User: An exposed tryptophan stands out at this site on the target, a pyrin domain-containing protein from Durocryptodira. How does a 91-residue helical minibinder meet it?

Target sequence: MSRKTPTDVLLQGLEDLAEQDFKKFIHKLPEFVFDDKPSIPWSKLEKADRIDAARLLKEHYGQESAVAVAIKIFSTLNLNNSAVKLEQEKETGKKIQSDSDS

Starting binder: SQLEQLYRQISIIFLILYALFLIAKEQGSERLVQRIDQLAQRLHRAKVVLVRAERMNPREQQRAIREVRRQIRIVMREARRVRRALLRLIQ

Modelled complex:
Amino acid sequence: MSRKTPTDVLLQGLEDLAEQDFKKFIHKLPEFVFDDKPSIPWSKLEKADRIDAARLLKEHYGQESAVAVAIKIFSTLNLNNSAVKLEQEKETGKKIQSDSDS
Amino acid sequence: SQLEQLYRQISIIFLILYALFLIAKEQGSERLVQRIDQLAQRLHRAKVVLVRAERMNPREQQRAIREVRRQIRIVMREARRVRRALLRLIQ
């Protein structure tokens, strides 16, 4: 029916996290290295809910890269089931997008 | 290796800065919150240099390592100043 954007995929991955794991994810963002880009500072993240975090990641890293960043951080936190699930949702989103647009 | 030691040290310092950030937020000190954000960004820039150093020749790598160590010393000195300022606010 509706297509999942990379932002929708990202938000679902963050909403699936337990609250403790979401807090760990937020904590890791200022130290995460992506090219030469400055990181997102804690002051922008301290009151962020999962919707806010998905938006900030998209705005800061771009729609496609934000999902990749989240997967990498999940892996760094040993949230491997969450990382695999997010990768699968990313690939499913791409397949649905490609099929629909073609 | 020197790179692995520095990565671990940087990770520990990010934990220290985060603890200070939470305290600064609890105390309502926007000035110290902003200072901690700036220190985290400085440390992040040092980490970017360290990531690049993995692909440098040995001579350039040693220069990068010295710069990263210098930035770490700056961040730690400033973090201790922030800690002292926060302790005064808590009284």

Model: That residue is the target's Trp42, and the binder's first two helices surround it with Phe14, Leu17, Tyr18, Phe21, Ile36 and Ala40. The second helix also follows a target loop running from Phe32 to Pro41. All structures here are computed, so every effect on binding is a prediction, with no measurement behind it.

User: The binder's His44 lies against the target's Glu31, Pro38 and Ser39 and hydrogen-bonds to the Phe32 backbone. What does His44 to Tyr do?

Model: The variant ranks far lower, and no reliable binding pose emerges. The longer phenol side chain may fit poorly where the imidazole meets the loop.

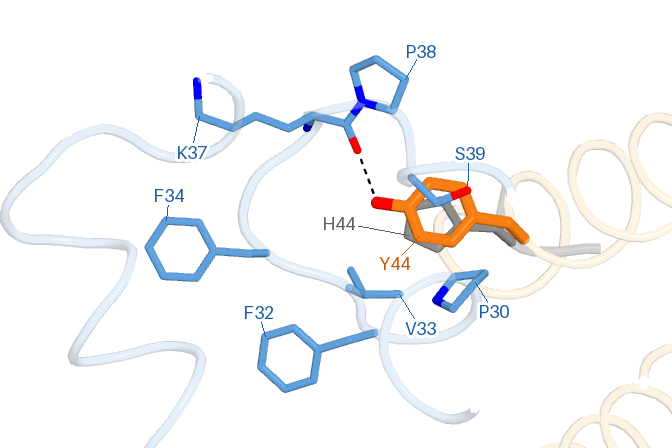
His44 to Tyr near the target's Phe32, Pro38 and Ser39, with the old side chain gray, the new one orange and target residues blue. Here and below, any dashes link polar atoms that lie close in one sampled model; a bond that most other predictions lack is treated as absent in the text.

User: Ile12, in the binder's first helix, has no lasting contact with the target. What about Ile12 to Glu?

Model: Predicted affinity hardly moves. Glutamate makes no steady contact either, which probably explains the indifference. The starting binder remains the parent sequence.

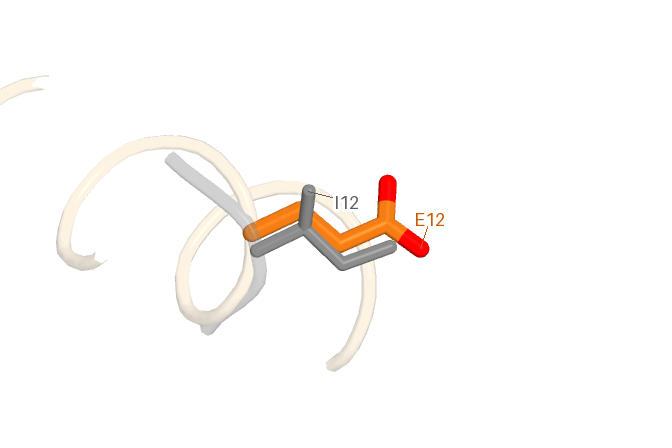
Ile12 to Glu, with no target residue near enough to draw.

User: On the same helix, Phe14 rests against the target's Glu31 and Trp42. How does Phe14 to Tyr fare?

Model: It is computed to be unfavorable. Tyrosine touches the same residues, so the contacts do not explain the loss. Its hydroxyl may be awkward to accommodate there.

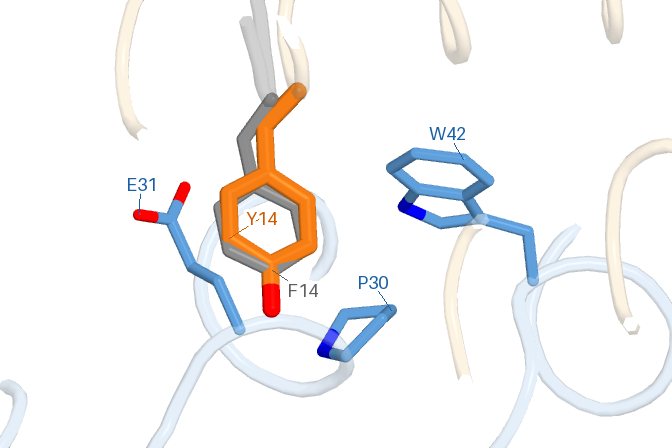
Phe14 to Tyr beside the target's Pro30, Glu31 and Trp42.

User: The binder's Lys47 forms a salt bridge with the target's Glu31, hydrogen-bonds to its backbone and touches Val33. And Lys47 to Ala?

Model: Predicted affinity falls sharply, and the binder has no dependable pose. Alanine has neither lysine's reach nor its charge, so an anchor is probably lost.

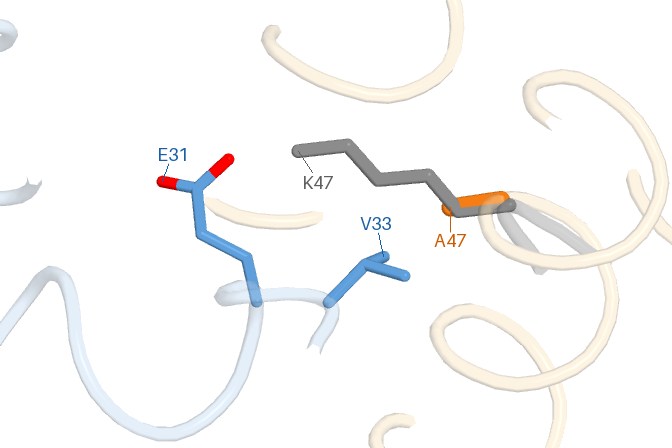
Lys47 to Ala, overlaid on the earlier design's pose, with the target's Glu31 and Val33.

User: Leu15, in the first helix, leans on the target's His27. What happens with Leu15 to Asp?

Model: This variant ranks higher and becomes the parent sequence. Asp15 hydrogen-bonds to His27 and forms a salt bridge with the target's Lys28, although the binder's Lys47 loses its bridge to Glu31. A carboxylate seems to suit this polar, basic patch better than a hydrocarbon.

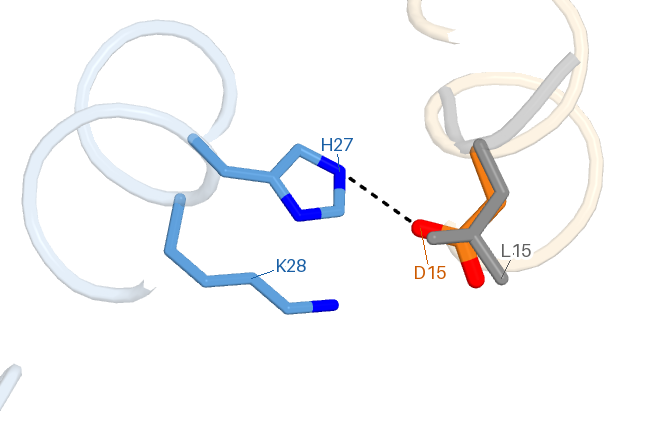
Leu15 to Asp with the target's His27 and Lys28.

User: The binder's Tyr18 contacts the target's His27 and Trp42. What does Tyr18 to Phe change?

Model: The ranking is about the same, and the parent sequence stays. Phenylalanine keeps both contacts, suggesting that the hydroxyl adds little. The bridge from Asp15 to the target's Lys28 drops out without evident cost.

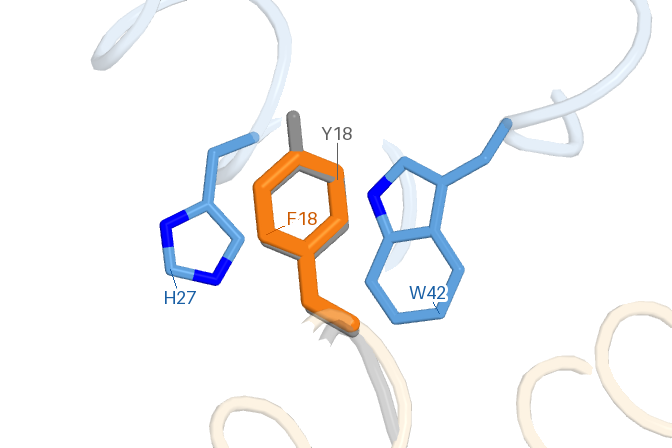
Tyr18 to Phe beside the target's His27 and Trp42.

User: In the second helix, Val48 touches the target's Val33. What about Val48 to Ala?

Model: It is computed to be neutral and is not kept. Alanine still reaches Val33, and the binder's His44 now touches it too, so a small side chain may suffice. Lys47 regains its salt bridge while Asp15 loses its own.

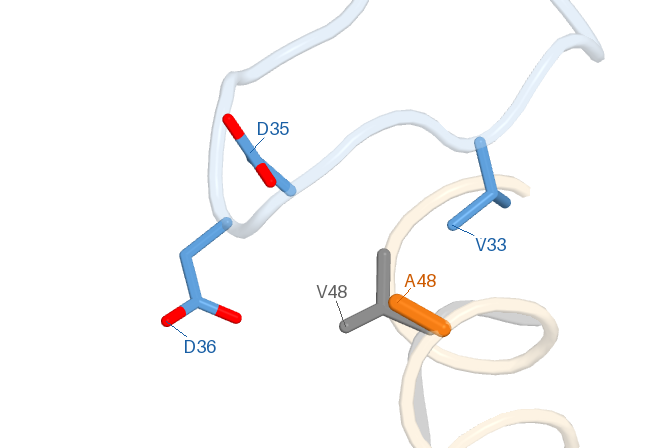
Val48 to Ala near the target's Val33, Asp35 and Asp36.

User: In the current parent sequence, Gln41 only grazes the target's Ser39 and Pro41. How does Gln41 to Glu do?

Model: Predicted affinity rises, and Glu41 joins Asp15 in the parent sequence. It lies against the target's Pro38 and hydrogen-bonds to the side chain and backbone of Ser39, plausibly because a carboxylate is a stronger acceptor than an amide. The binder's His44 also shifts, trading its Glu31 contact and Phe32 backbone bond for a contact with Val33 and bonds to the Pro30 and Lys37 backbones. That rearrangement may contribute.

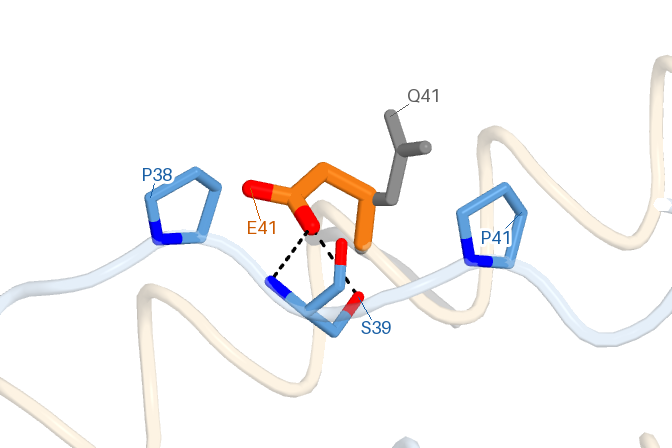
Gln41 to Glu with the target's Pro38, Ser39 and Pro41.

User: With that glutamate on the target's Pro38 and Ser39, what does Glu41 to Arg do?

Model: The variant ranks lower. Arginine merely brushes Ser39 and Pro41, and the binder's His44 returns to its earlier arrangement. Arginine donates hydrogen bonds, whereas this stretch of loop appears to want an acceptor.

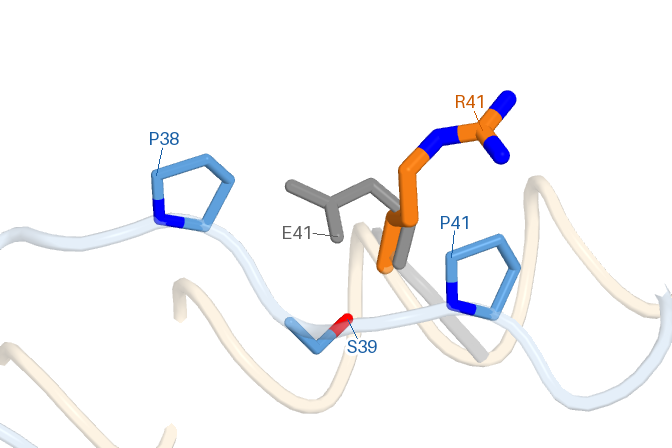
Glu41 to Arg with the target's Pro38, Ser39 and Pro41.

User: The binder's His44 now bonds to the target's Pro30 and Lys37 backbones and touches Val33, Pro38 and Ser39. What about His44 to Asn?

Model: That mutation is computed to be strongly unfavorable. Asparagine bonds to the Pro30 and Phe32 backbones and touches Ser39, but loses Val33, Lys37 and Pro38. The binder's Lys47 also loses its salt bridge. Polarity alone seems insufficient without a ring that fits the loop.

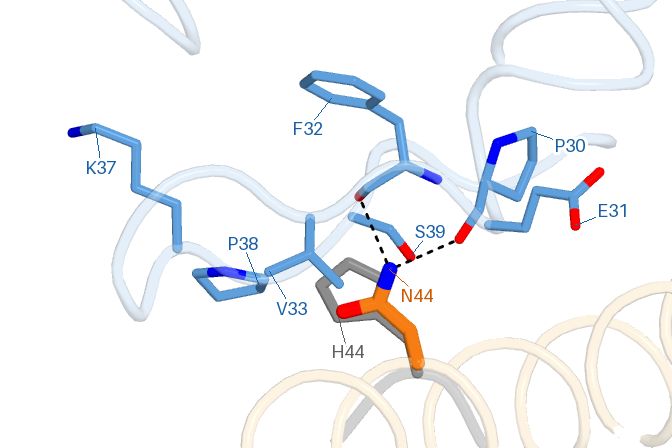
His44 to Asn among the target's Pro30, Phe32, Val33, Lys37, Pro38 and Ser39.

User: Asp37, in the second helix, touches the target's Pro41 and hydrogen-bonds to the Trp42 and Ser43 backbones and the Ser43 side chain. And Asp37 to Asn?

Model: Predicted affinity falls steeply. Asparagine keeps Pro41 and the Ser43 side chain but loses the backbone bonds, and the binder's Ile36 comes away from Trp42. The carboxylate probably caps exposed backbone NH groups at the start of a target helix, which a neutral amide does less well.

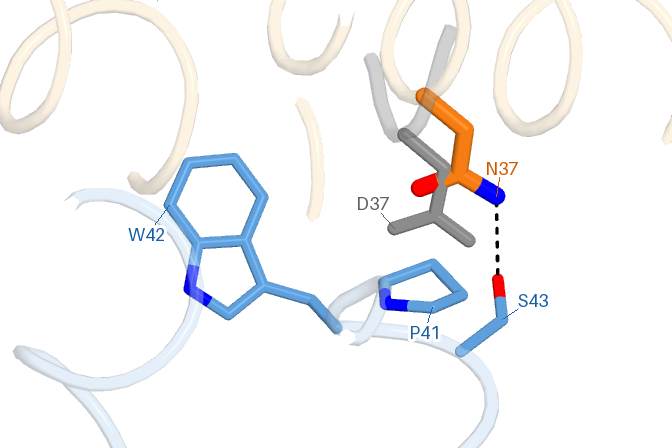
Asp37 to Asn with the target's Pro41, Trp42 and Ser43.

User: Back at the binder's Phe14, against the target's Glu31 and Trp42, how does Phe14 to Leu fare?

Model: It ranks far lower, with no trustworthy pose. Leucine is hydrophobic too, but may be too small to replace a flat ring beside the tryptophan.

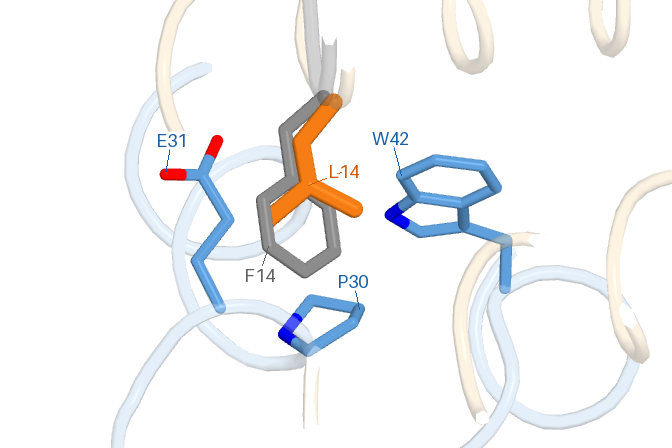
Phe14 to Leu beside the target's Pro30, Glu31 and Trp42.

User: What does His44 to Tyr do in the current parent sequence, where the histidine bonds to the target's Pro30 and Lys37 backbones?

Model: The mutation is computed to be unfavorable here too, though by a smaller margin. Tyrosine touches Glu31, Val33, Pro38 and Ser39 and keeps the Lys37 bond, but loses the one to Pro30. The binder's Asp37 loses its Trp42 backbone bond, and Glu41 leaves Pro38. The bigger ring seems to disturb its neighbors, so histidine may best combine size with hydrogen bonding.

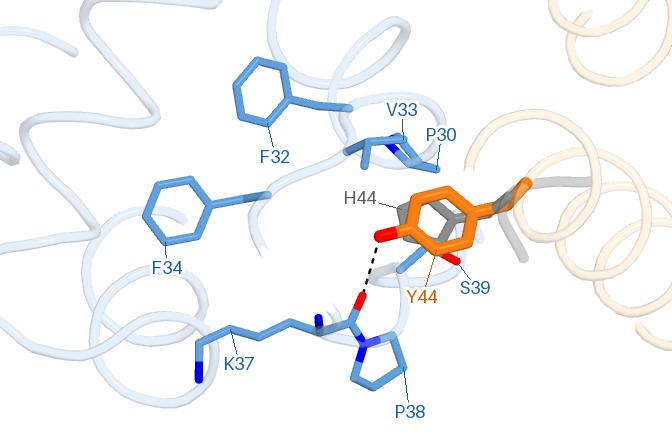
His44 to Tyr near the target's Pro30, Val33, Lys37, Pro38 and Ser39.

User: And Phe14 to Ile, at the binder position that meets the target's Glu31 and Trp42?

Model: Predicted affinity falls a long way, and the complex has no well-defined pose. Taken with leucine and tyrosine, this suggests a space suited to an aromatic ring without a hydroxyl.

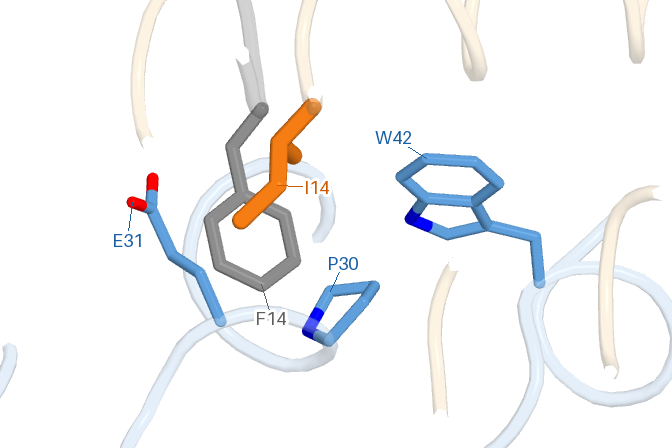
Phe14 to Ile beside the target's Pro30, Glu31 and Trp42.

User: Ser11, in the first helix, just skims the target's Lys28 and Glu31. What comes of Ser11 to Tyr?

Model: The variant ranks much lower. Tyrosine makes no firmer contact, and the binder's Lys47 loses its bridge to Glu31. Crowding is possible, but the contacts do not clearly account for so large a drop.

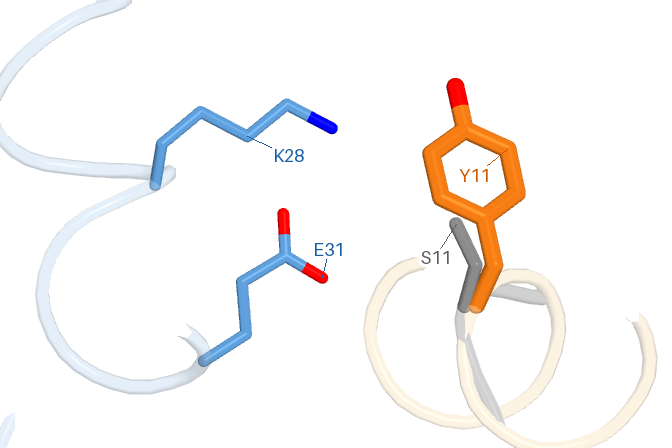
Ser11 to Tyr near the target's Lys28 and Glu31.

User: The binder's Asp15 hydrogen-bonds to the target's His27 and pairs with Lys28, while sitting near the like-charged Glu31. What about Asp15 to Glu?

Model: Predicted affinity falls. Glutamate loses both the hydrogen bond and the salt bridge, only brushing His27. Since the charge is the same, the extra methylene probably misplaces the carboxylate.

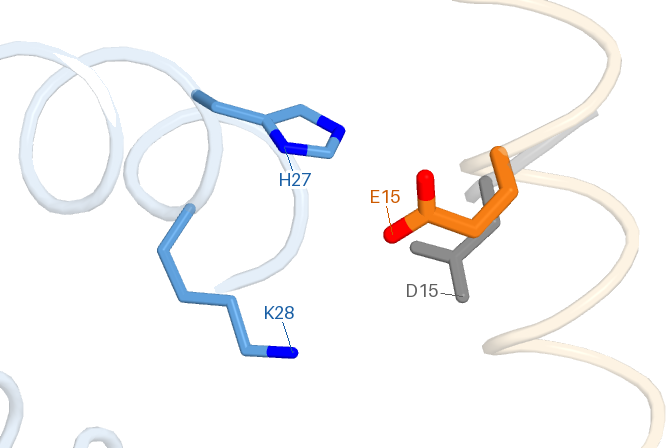
Asp15 to Glu with the target's His27 and Lys28.

User: Arg52, in the second helix, forms a salt bridge with the target's Asp36. How does Arg52 to His do?

Model: It ranks about level, so the parent sequence keeps arginine. Histidine hydrogen-bonds to Asp36. Either that bond substitutes for the bridge, or the contact matters little.

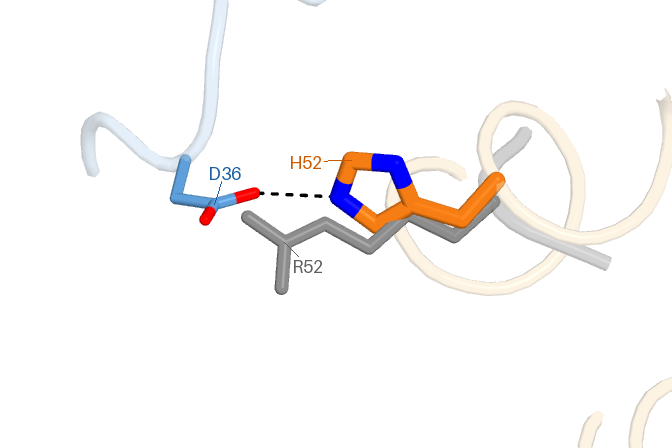
Arg52 to His with the target's Asp36.

User: And Arg52 to Ala, at that same salt bridge with the target's Asp36?

Model: Predicted affinity is again essentially unchanged, and the mutation is not kept. Alanine has no steady target contact, so the bridge appears dispensable, perhaps because water competes for both charges.

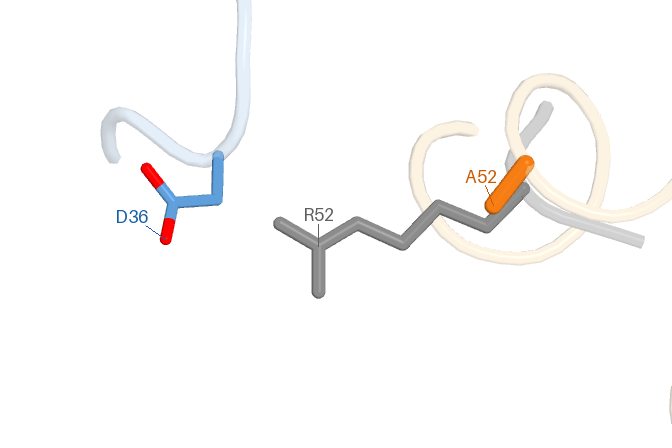
Arg52 to Ala with the target's Asp36.

User: Which design comes out best overall?

Model: The one carrying Leu15 to Asp and Gln41 to Glu. It ranks far higher than the starting binder, and its interface is predicted with confidence.

Final binder: SQLEQLYRQISIIFDILYALFLIAKEQGSERLVQRIDQLAERLHRAKVVLVRAERMNPREQQRAIREVRRQIRIVMREARRVRRALLRLIQ

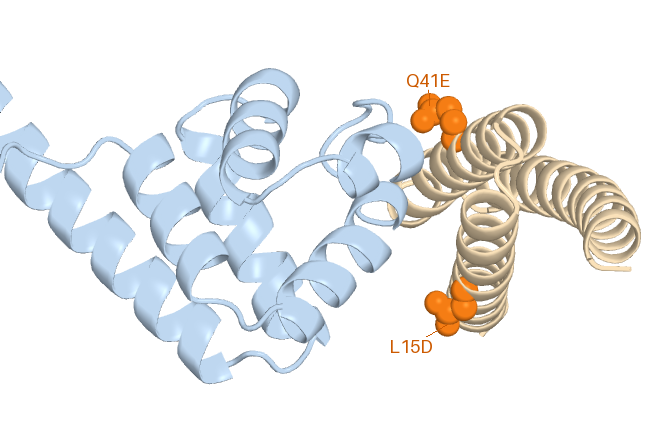
The whole final complex, with the target pale blue, the binder pale orange and side chains that differ from the start as orange spheres.

User: What does this target want from a binder?

Model: The predictions favor a hydrophobic cradle for the target's Trp42, with phenylalanine at binder position 14 and either tyrosine or phenylalanine at 18. Leu17, Phe21, Ile36 and Ala40 complete it, though no variant tests them.

Around that cradle they favor precisely placed polar groups: Asp15 for the target's His27 and Lys28, Asp37 for the Trp42 and Ser43 backbones, Glu41 for Ser39, His44 for the loop and its backbone, and Lys47 for Glu31 and Val33. Binder positions 12, 48 and 52 tolerate the mutations tried.

They disfavor an aliphatic side chain or added hydroxyl at 14, a bulky ring at 11, a longer acid at 15, an amide at 37, arginine at 41, tyrosine or asparagine at 44, and alanine at 47. At the sensitive positions, even close chemical relatives rank lower, so length, shape and charge all need to match.